Substitutions in a minibinder for a sigma-70 domain protein

The surface this binder covers combines helices and loops, with hydrophobic side chains lying among charged ones. It belongs to an RNA polymerase sigma-70 domain-containing protein from a Solirubrobacterales bacterium, and the sequence may represent just one domain.

Target: MDKTRLDNRDLTYRERRVLELRYGLDGAPPRTLAEVAQILDLSRESVRQLEHHALEVLGIRASPPMAAD

Starting binder, 78 residues: SEERSRRDEERDRIIRRLQRRIDGLRREEDRFEELAGASSSPAARRYYREQQERIVFEIRDALQQLIRYRREARRERS

A model of the two together, with the target as the first chain:
């Protein structure tokens, strides 16, 4: 079974790992923020910030309140 | 060619739809996180966290599709 791998030059290594671990893109079930933080030796807040930025690189934006769009 | 241009436009439309879906799912997850943090009821907190887990799986599925479409688009444009 082919695993979905992130191949994106605009993501840092940490950003890629956060998405892969958080959403189980490495073939394992998705992990909680606490689990990802433990694996990467980061705070939960740092993991969430990396997740947010990585998704923005993929064009997935957390819109500010009531922005046009 | 026009055939290639039409496939590119359709793929771009699918990518944008997936991006919007994931954005919406992330906002919904954040809403449940806020509700869980504000709730004094153990049963309500458990329900909200269960919804977050469901949403994370939905994001995974949509994200996997997005990555496949983006990879295909890159190959055709390189």
């Amino acid at each position: 079974m082919d695993k979905t791998r992130l191949d994106n030059r605009d993501l840092t290594y940490r950003e890629r790992r956060v998405l892969e671990l958080r959403y189980g893109l490495d073939g394992a079930p998705p992990r909680t923020l606490a689990e990802v933080a433990q694996i990467l030796d980061l705070s939960r807040e740092s993991v969430r910030q990396l997740e947010h930025h990585a998704l923005e690189v993929l064009g997935i934006r957390a819109s500010p309140p009531m922005a046009a769009d | 060619s026009e055939e290639r241009s039409r496939r590119d436009e359709e793929r771009d439309r699918i990518i944008r739809r997936l991006q919007r879906r994931i954005d919406g799912l992330r906002r919904e997850e954040d809403r449940f996180e806020e509700l869980a943090g504000a709730s004094s009821s153990p049963a309500a907190r458990r329900y909200y966290r269960e919804q977050q887990e469901r949403i994370v799986f939905e994001i995974r599925d949509a994200l996997q599709q997005l990555i496949r479409y983006r990879r295909e688009a890159r190959r055709e444009r390189s």

All structures and outcomes here come from computation, and none from experiment. The binder meets the target with two helices. Each candidate carries substitutions in the binder and is compared with the working design, the best so far, which stays in place unless a replacement is stated.

1. What do I22E and R74Q do together? Result: The pair is predicted to be very harmful. In the working design, I22 lies against the target's I60 and R74 forms a salt bridge with the target's D7. The candidate has no reliable pose. Putting a charge against a hydrocarbon side chain is a plausible cause, though neither substitution is isolated.

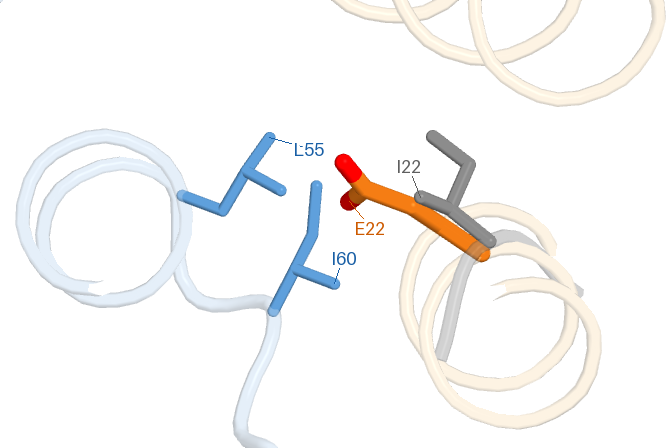
I22E near the target's L55 and I60, overlaid on the earlier pose, with the old side chain gray, the new one orange and target residues blue. Dashes in these pictures mark polar contacts in a single prediction; the text goes by what most predictions agree on, which may be fewer bonds.

2. How does R60F with R70V compare? Result: It is far inferior by the score. These helix 2 arginines rest on the target's Y23 and L58, respectively, and without them the binder cannot be placed confidently. Hydrophobic neighbours evidently do not guarantee that hydrophobic replacements will fit.

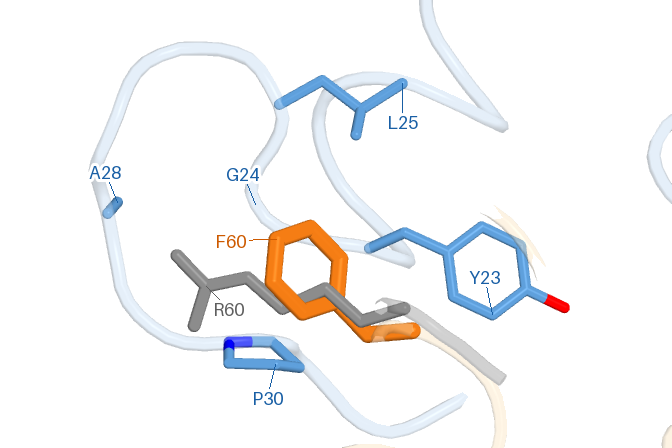
R60F with the target's Y23, G24, L25 and P30.

3. What follows from R27A and Q64R? Result: They are predicted to be harmless. R27 only grazes the target's R61, so alanine has little to lose. R64 trades glutamine's packing on the target's T4 and L25 for faint contact with G24 and L25. Both positions appear tolerant.

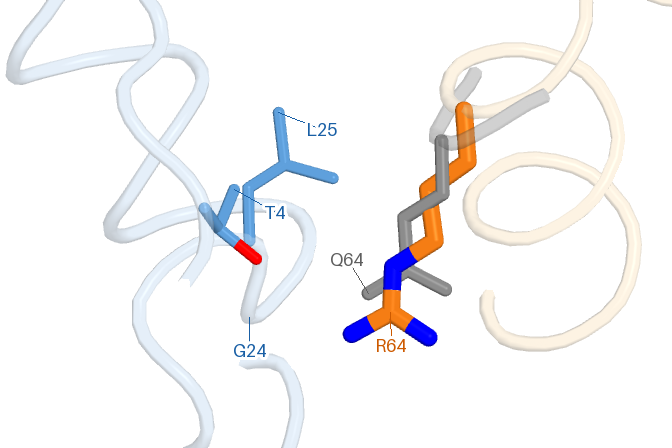
Q64R beside the target's T4, G24 and L25.

4. How do D23I, E29T and L63F fare? Result: By the score, this candidate is inferior. I23 adds the target's I60 to its contact with R61, and F63 spreads from the target's Y23 to L19, L25, L55, L58 and I60. However, T29 loses the salt bridge to the target's R22, and helix 2 loses contacts with the target's T4, R5 and L6. The larger ring may displace the helix, or the missing charge may matter more.

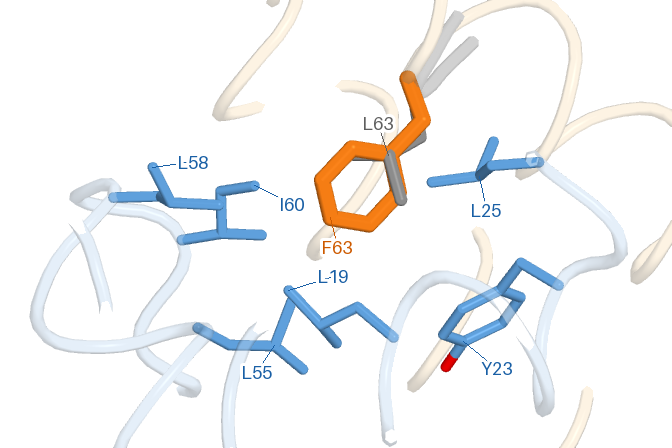
L63F among the target's L19, Y23, L25, L55, L58 and I60.

5. What about D23Y, R27H and V56H? Result: The score is essentially unchanged. Y23 of the binder keeps contact with the target's R61 and reaches P64, which H27 also brushes. H56 stays on the target's P30 but exchanges packing on Y23 for a hydrogen bond to R22. Gains and losses may cancel.

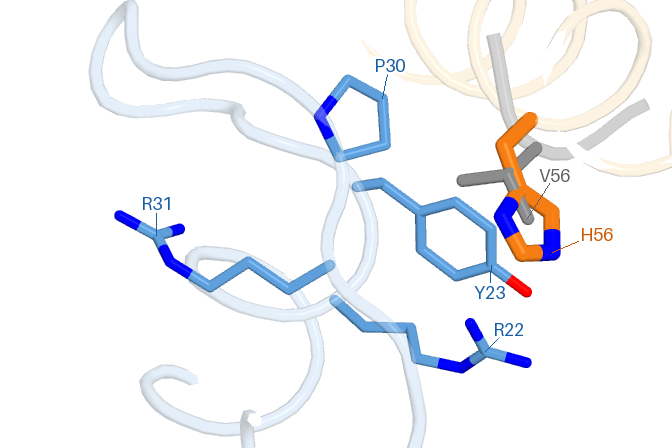
V56H near the target's R22, Y23 and P30.

6. What is the effect of I22M, D23E and R26A? Result: The predicted harm is large, and no dependable pose emerges. The original residues form a strip on helix 1 touching the target's I60, R61 and L55, respectively. Flexible methionine may fit less well than branched isoleucine, but the three effects cannot be separated.

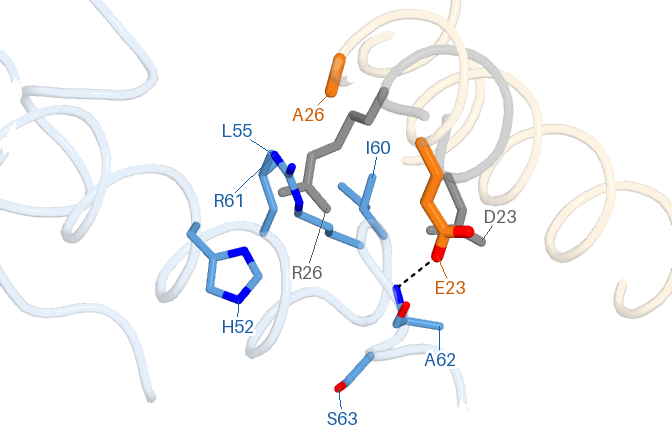
D23E and R26A with the target's L55, I60, R61 and A62.

7. How does the binder respond to R60T, L63Y and R74I? Result: It becomes far inferior by the score, with its placement uncertain. R60 and L63 both lean on the target's Y23, so two supports for one ring change as the charge facing the target's D7 disappears. Any of these could contribute.

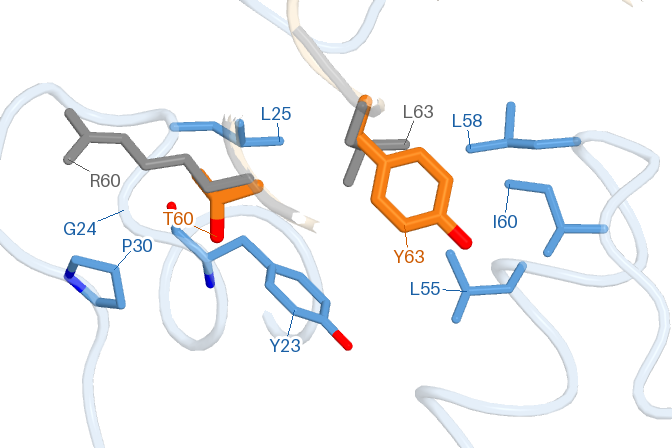
L63Y and R60T, overlaid on the earlier pose, around the target's Y23, L25 and P30.

8. What does R60M do alone? Result: This single substitution is predicted to be very harmful. Methionine offers a long chain like the one R60 lays on the target's Y23, yet no convincing complex forms in the model. The inference is that length is insufficient and arginine's flat, polar end matters.

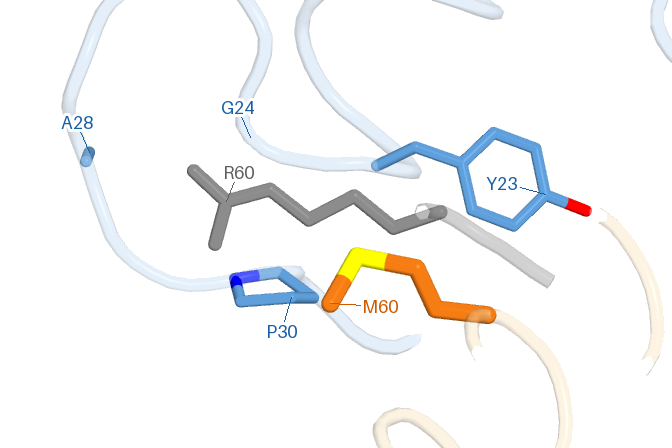
R60M beside the target's Y23, G24, A28 and P30.

9. Where do F57N and L63Q leave the design? Result: It is much inferior by the score. F57 covers the target's P30 and L63 its Y23; with amides at both positions, the pose is unresolved. Removing hydrophobic surface from both contacts is a likely explanation.

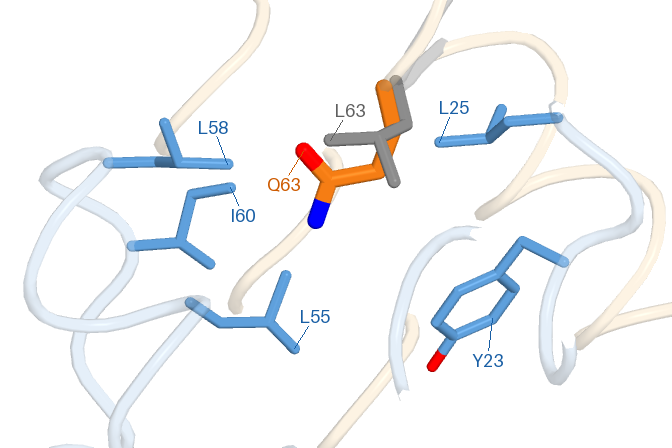
L63Q, overlaid on the earlier pose, near the target's Y23, L25, L58 and I60.

10. What happens with R74L? Result: The prediction is that it is harmless. The salt bridge to the target's D7 disappears, and leucine merely skims the target's R9. That bridge seems dispensable, which shifts suspicion in candidates 1 and 7 toward the other substitutions.

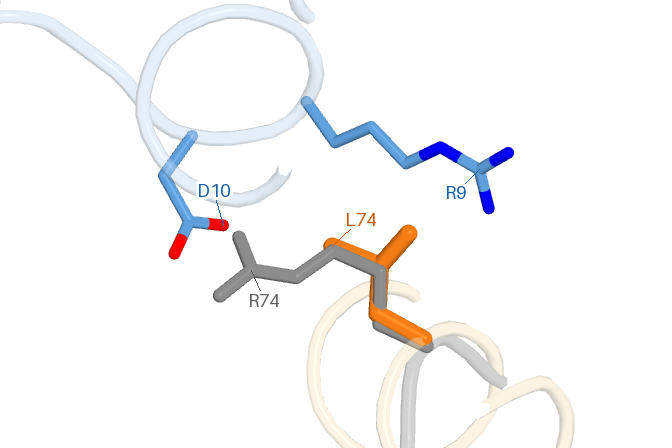
R74L near the target's R9 and D10, with the old binder overlaid on the new pose.

11. How does D30E compare? Result: The score stays about level. Glutamate keeps the charge but loses the salt bridge to the target's R48, making only slight contact with S63. The binder's Q64 and R71 also let go of the target's T4 and R5. None of these contacts looks essential.

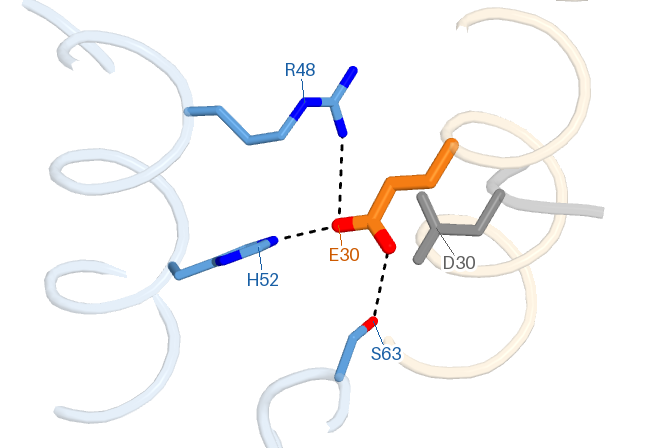
D30E with the target's R48, H52 and S63.

12. And R74H? Result: It is predicted to be harmless too. Histidine finds no lasting partner in place of the target's D7, and the contacts with the target's T4 and R5 again lapse. This end of helix 2 appears forgiving.

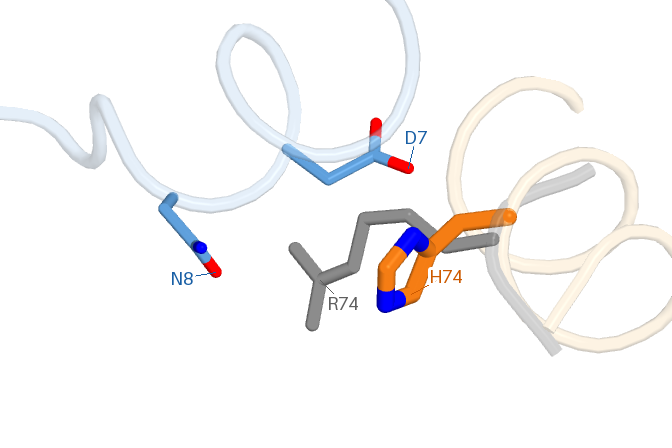
R74H near the target's D7 and N8.

13. What comes of I59W with L63M? Result: The combination is far inferior by the score and yields no trustworthy pose. Both original residues press on the target's Y23. The replacements remain hydrophobic, so the trouble may be shape, through tryptophan's bulk or methionine's unbranched chain.

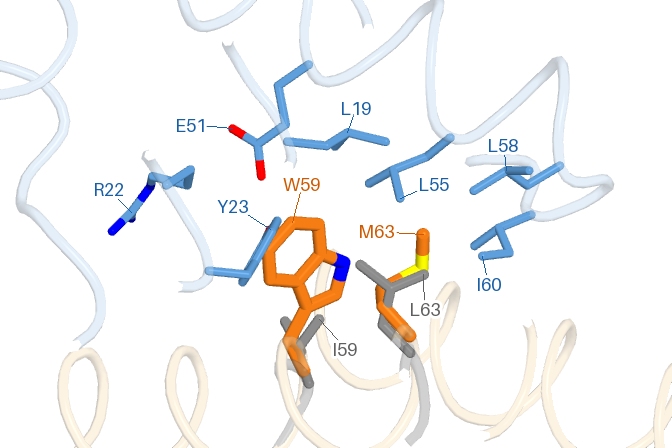
L63M and I59W, overlaid on the earlier pose, around the target's R22, Y23 and L55.

14. What is the outcome of D30H? Result: The candidate is superior by the score and becomes the working design. Histidine gives up the salt bridge to the target's R48 and makes no persistent contact of its own. The contacts do not explain the gain.

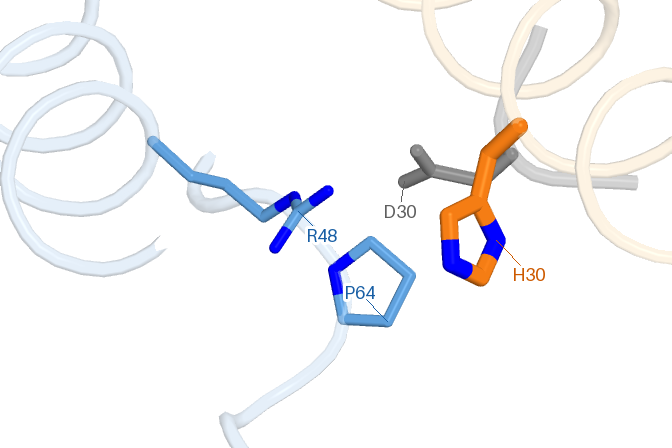
D30H with the target's R48 and P64.

15. What do R26V, E33D and F57Y do together? Result: They are predicted to be helpful, and all three are carried forward. In the preceding design, R26 hydrogen-bonds to the target's Y23 and H52, pairs with its E51 and rests on its L55. Valine keeps L55 and adds the target's A62, while Y57 retains the target's P30. The target's R48 gains salt bridges from D33, where glutamate had no stable contact, and from E29, plus a hydrogen bond from H30. The smaller residue at 26 may let this network form, though credit cannot be divided.

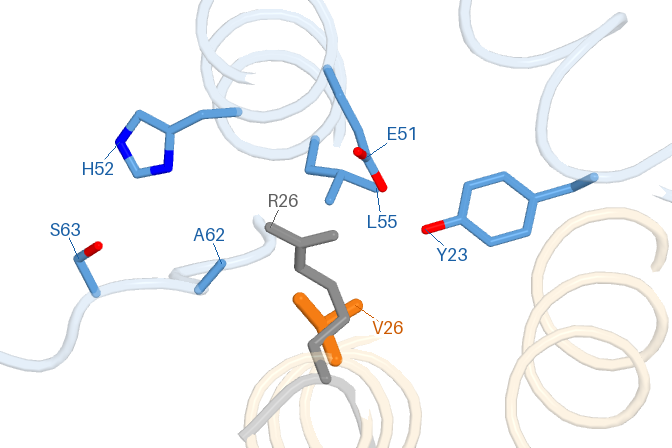
R26V among the target's Y23, E51, H52, L55 and A62.

16. How do V26A and R60H fare? Result: By the score, little changes. A26 has only a light hold on the target's L55 and R61. H60 replaces packing on the target's Y23 with hydrogen bonds to the backbone of Y23 and G24, and touches P30. Elsewhere, the binder's D23 swaps a hydrogen bond to the target's A62 for a salt bridge with R61, while Q19 and H30 lose hydrogen bonds. Histidine's flat, polar ring may supply what methionine lacks, although the surrounding design now differs.

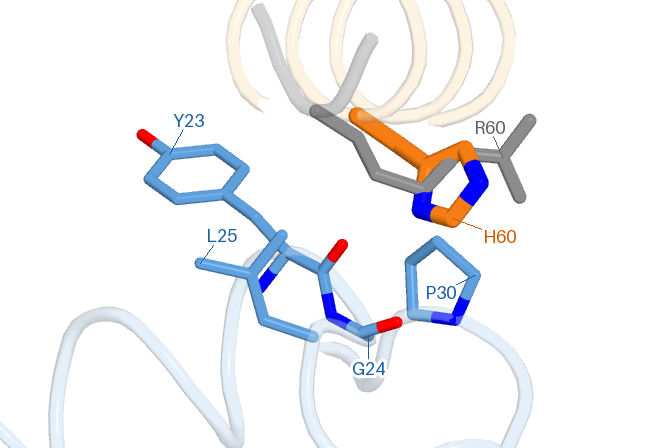
R60H beside the target's Y23, G24, L25 and P30.

17. What results from R17Q, Q64R and I67L? Result: The set is predicted to be harmless. Position 17 stays clear of the target, and R64 brushes the target's G24 and L25, much as glutamine brushes L25. L67 settles on the target's L6 and L58, where isoleucine only skims L25, but this extra packing brings no net benefit.

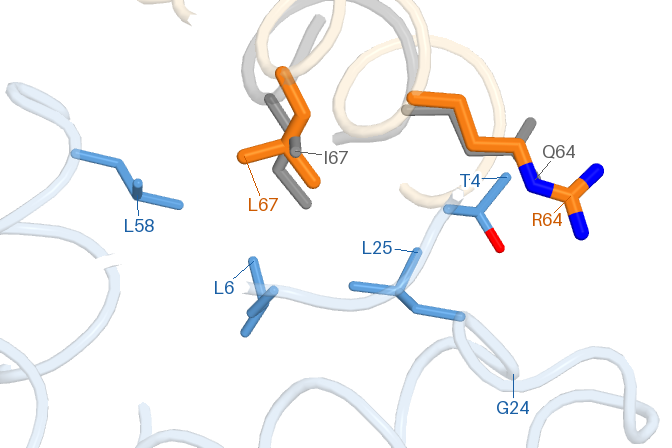
I67L and Q64R with the target's L6, G24, L25 and L58.

18. What is the effect of D23A with R27D? Result: The pair is superior by the score and enters the working design. A23 packs against the target's A62, replacing aspartate's hydrogen bond to that backbone. D27 packs on the target's S63 and hydrogen-bonds to its side chain and backbone, although H30 loses its bond to the target's R48. Replacing a positive charge near the target's R61 with a hydrogen-bond acceptor may help. Since alanine and histidine at 27 accompany no gain, removing arginine is probably not the whole explanation.

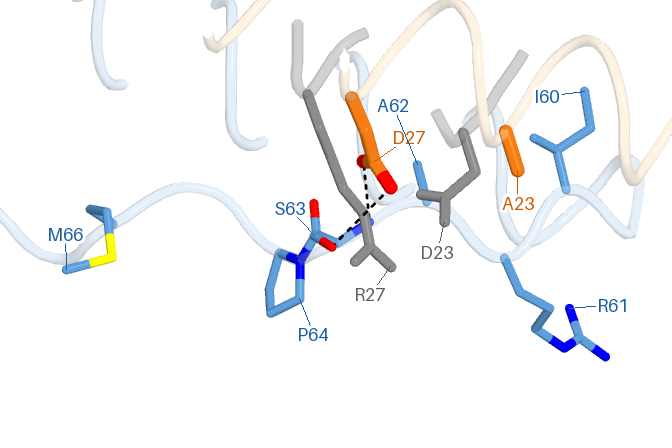
D23A and R27D along the target's R61, A62, S63 and P64.

Candidate 18 is the best overall, far superior to the start by the score and with a confidently predicted interface. It carries D23A, R26V, R27D, D30H, E33D and F57Y.

Final binder: SEERSRRDEERDRIIRRLQRRIAGLVDEEHRFDELAGASSSPAARRYYREQQERIVYEIRDALQQLIRYRREARRERS

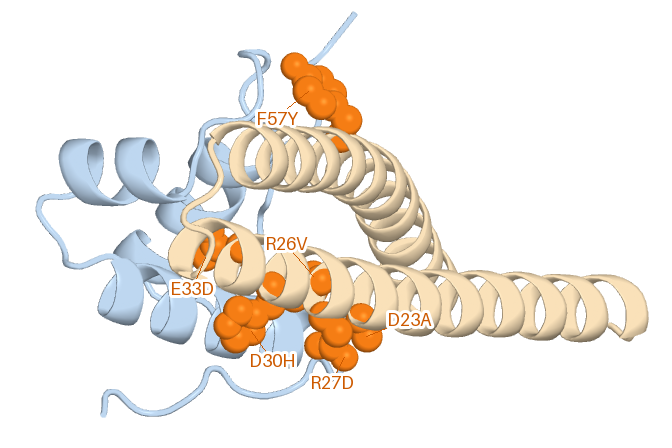
The final complex, with the target pale blue, the binder pale orange and the substituted side chains as orange spheres.

The predictions favor keeping the packing around the target's Y23, supplied by the binder's V56, I59, R60 and L63, with an aromatic residue at 57 over the target's P30. Position 60 appears to want a flat, polar group, arginine or possibly histidine. The target's I60 is met by the binder's I22, L66 and Q19, the last also hydrogen-bonding to the target's L58 backbone.

Along helix 1, the predictions favor small hydrophobic residues at 23 and 26 against the target's A62 and L55, aspartate at 27 for its S63, and acids at 29 and 33 for its R22 and R48. Histidine is preferred at 30 for unclear reasons, while 64 and 74 tolerate change. Methionine at 60 is the clearest thing to avoid. Replacing I22 or L63 also looks risky, since every candidate that does so is inferior, although each carries other substitutions as well.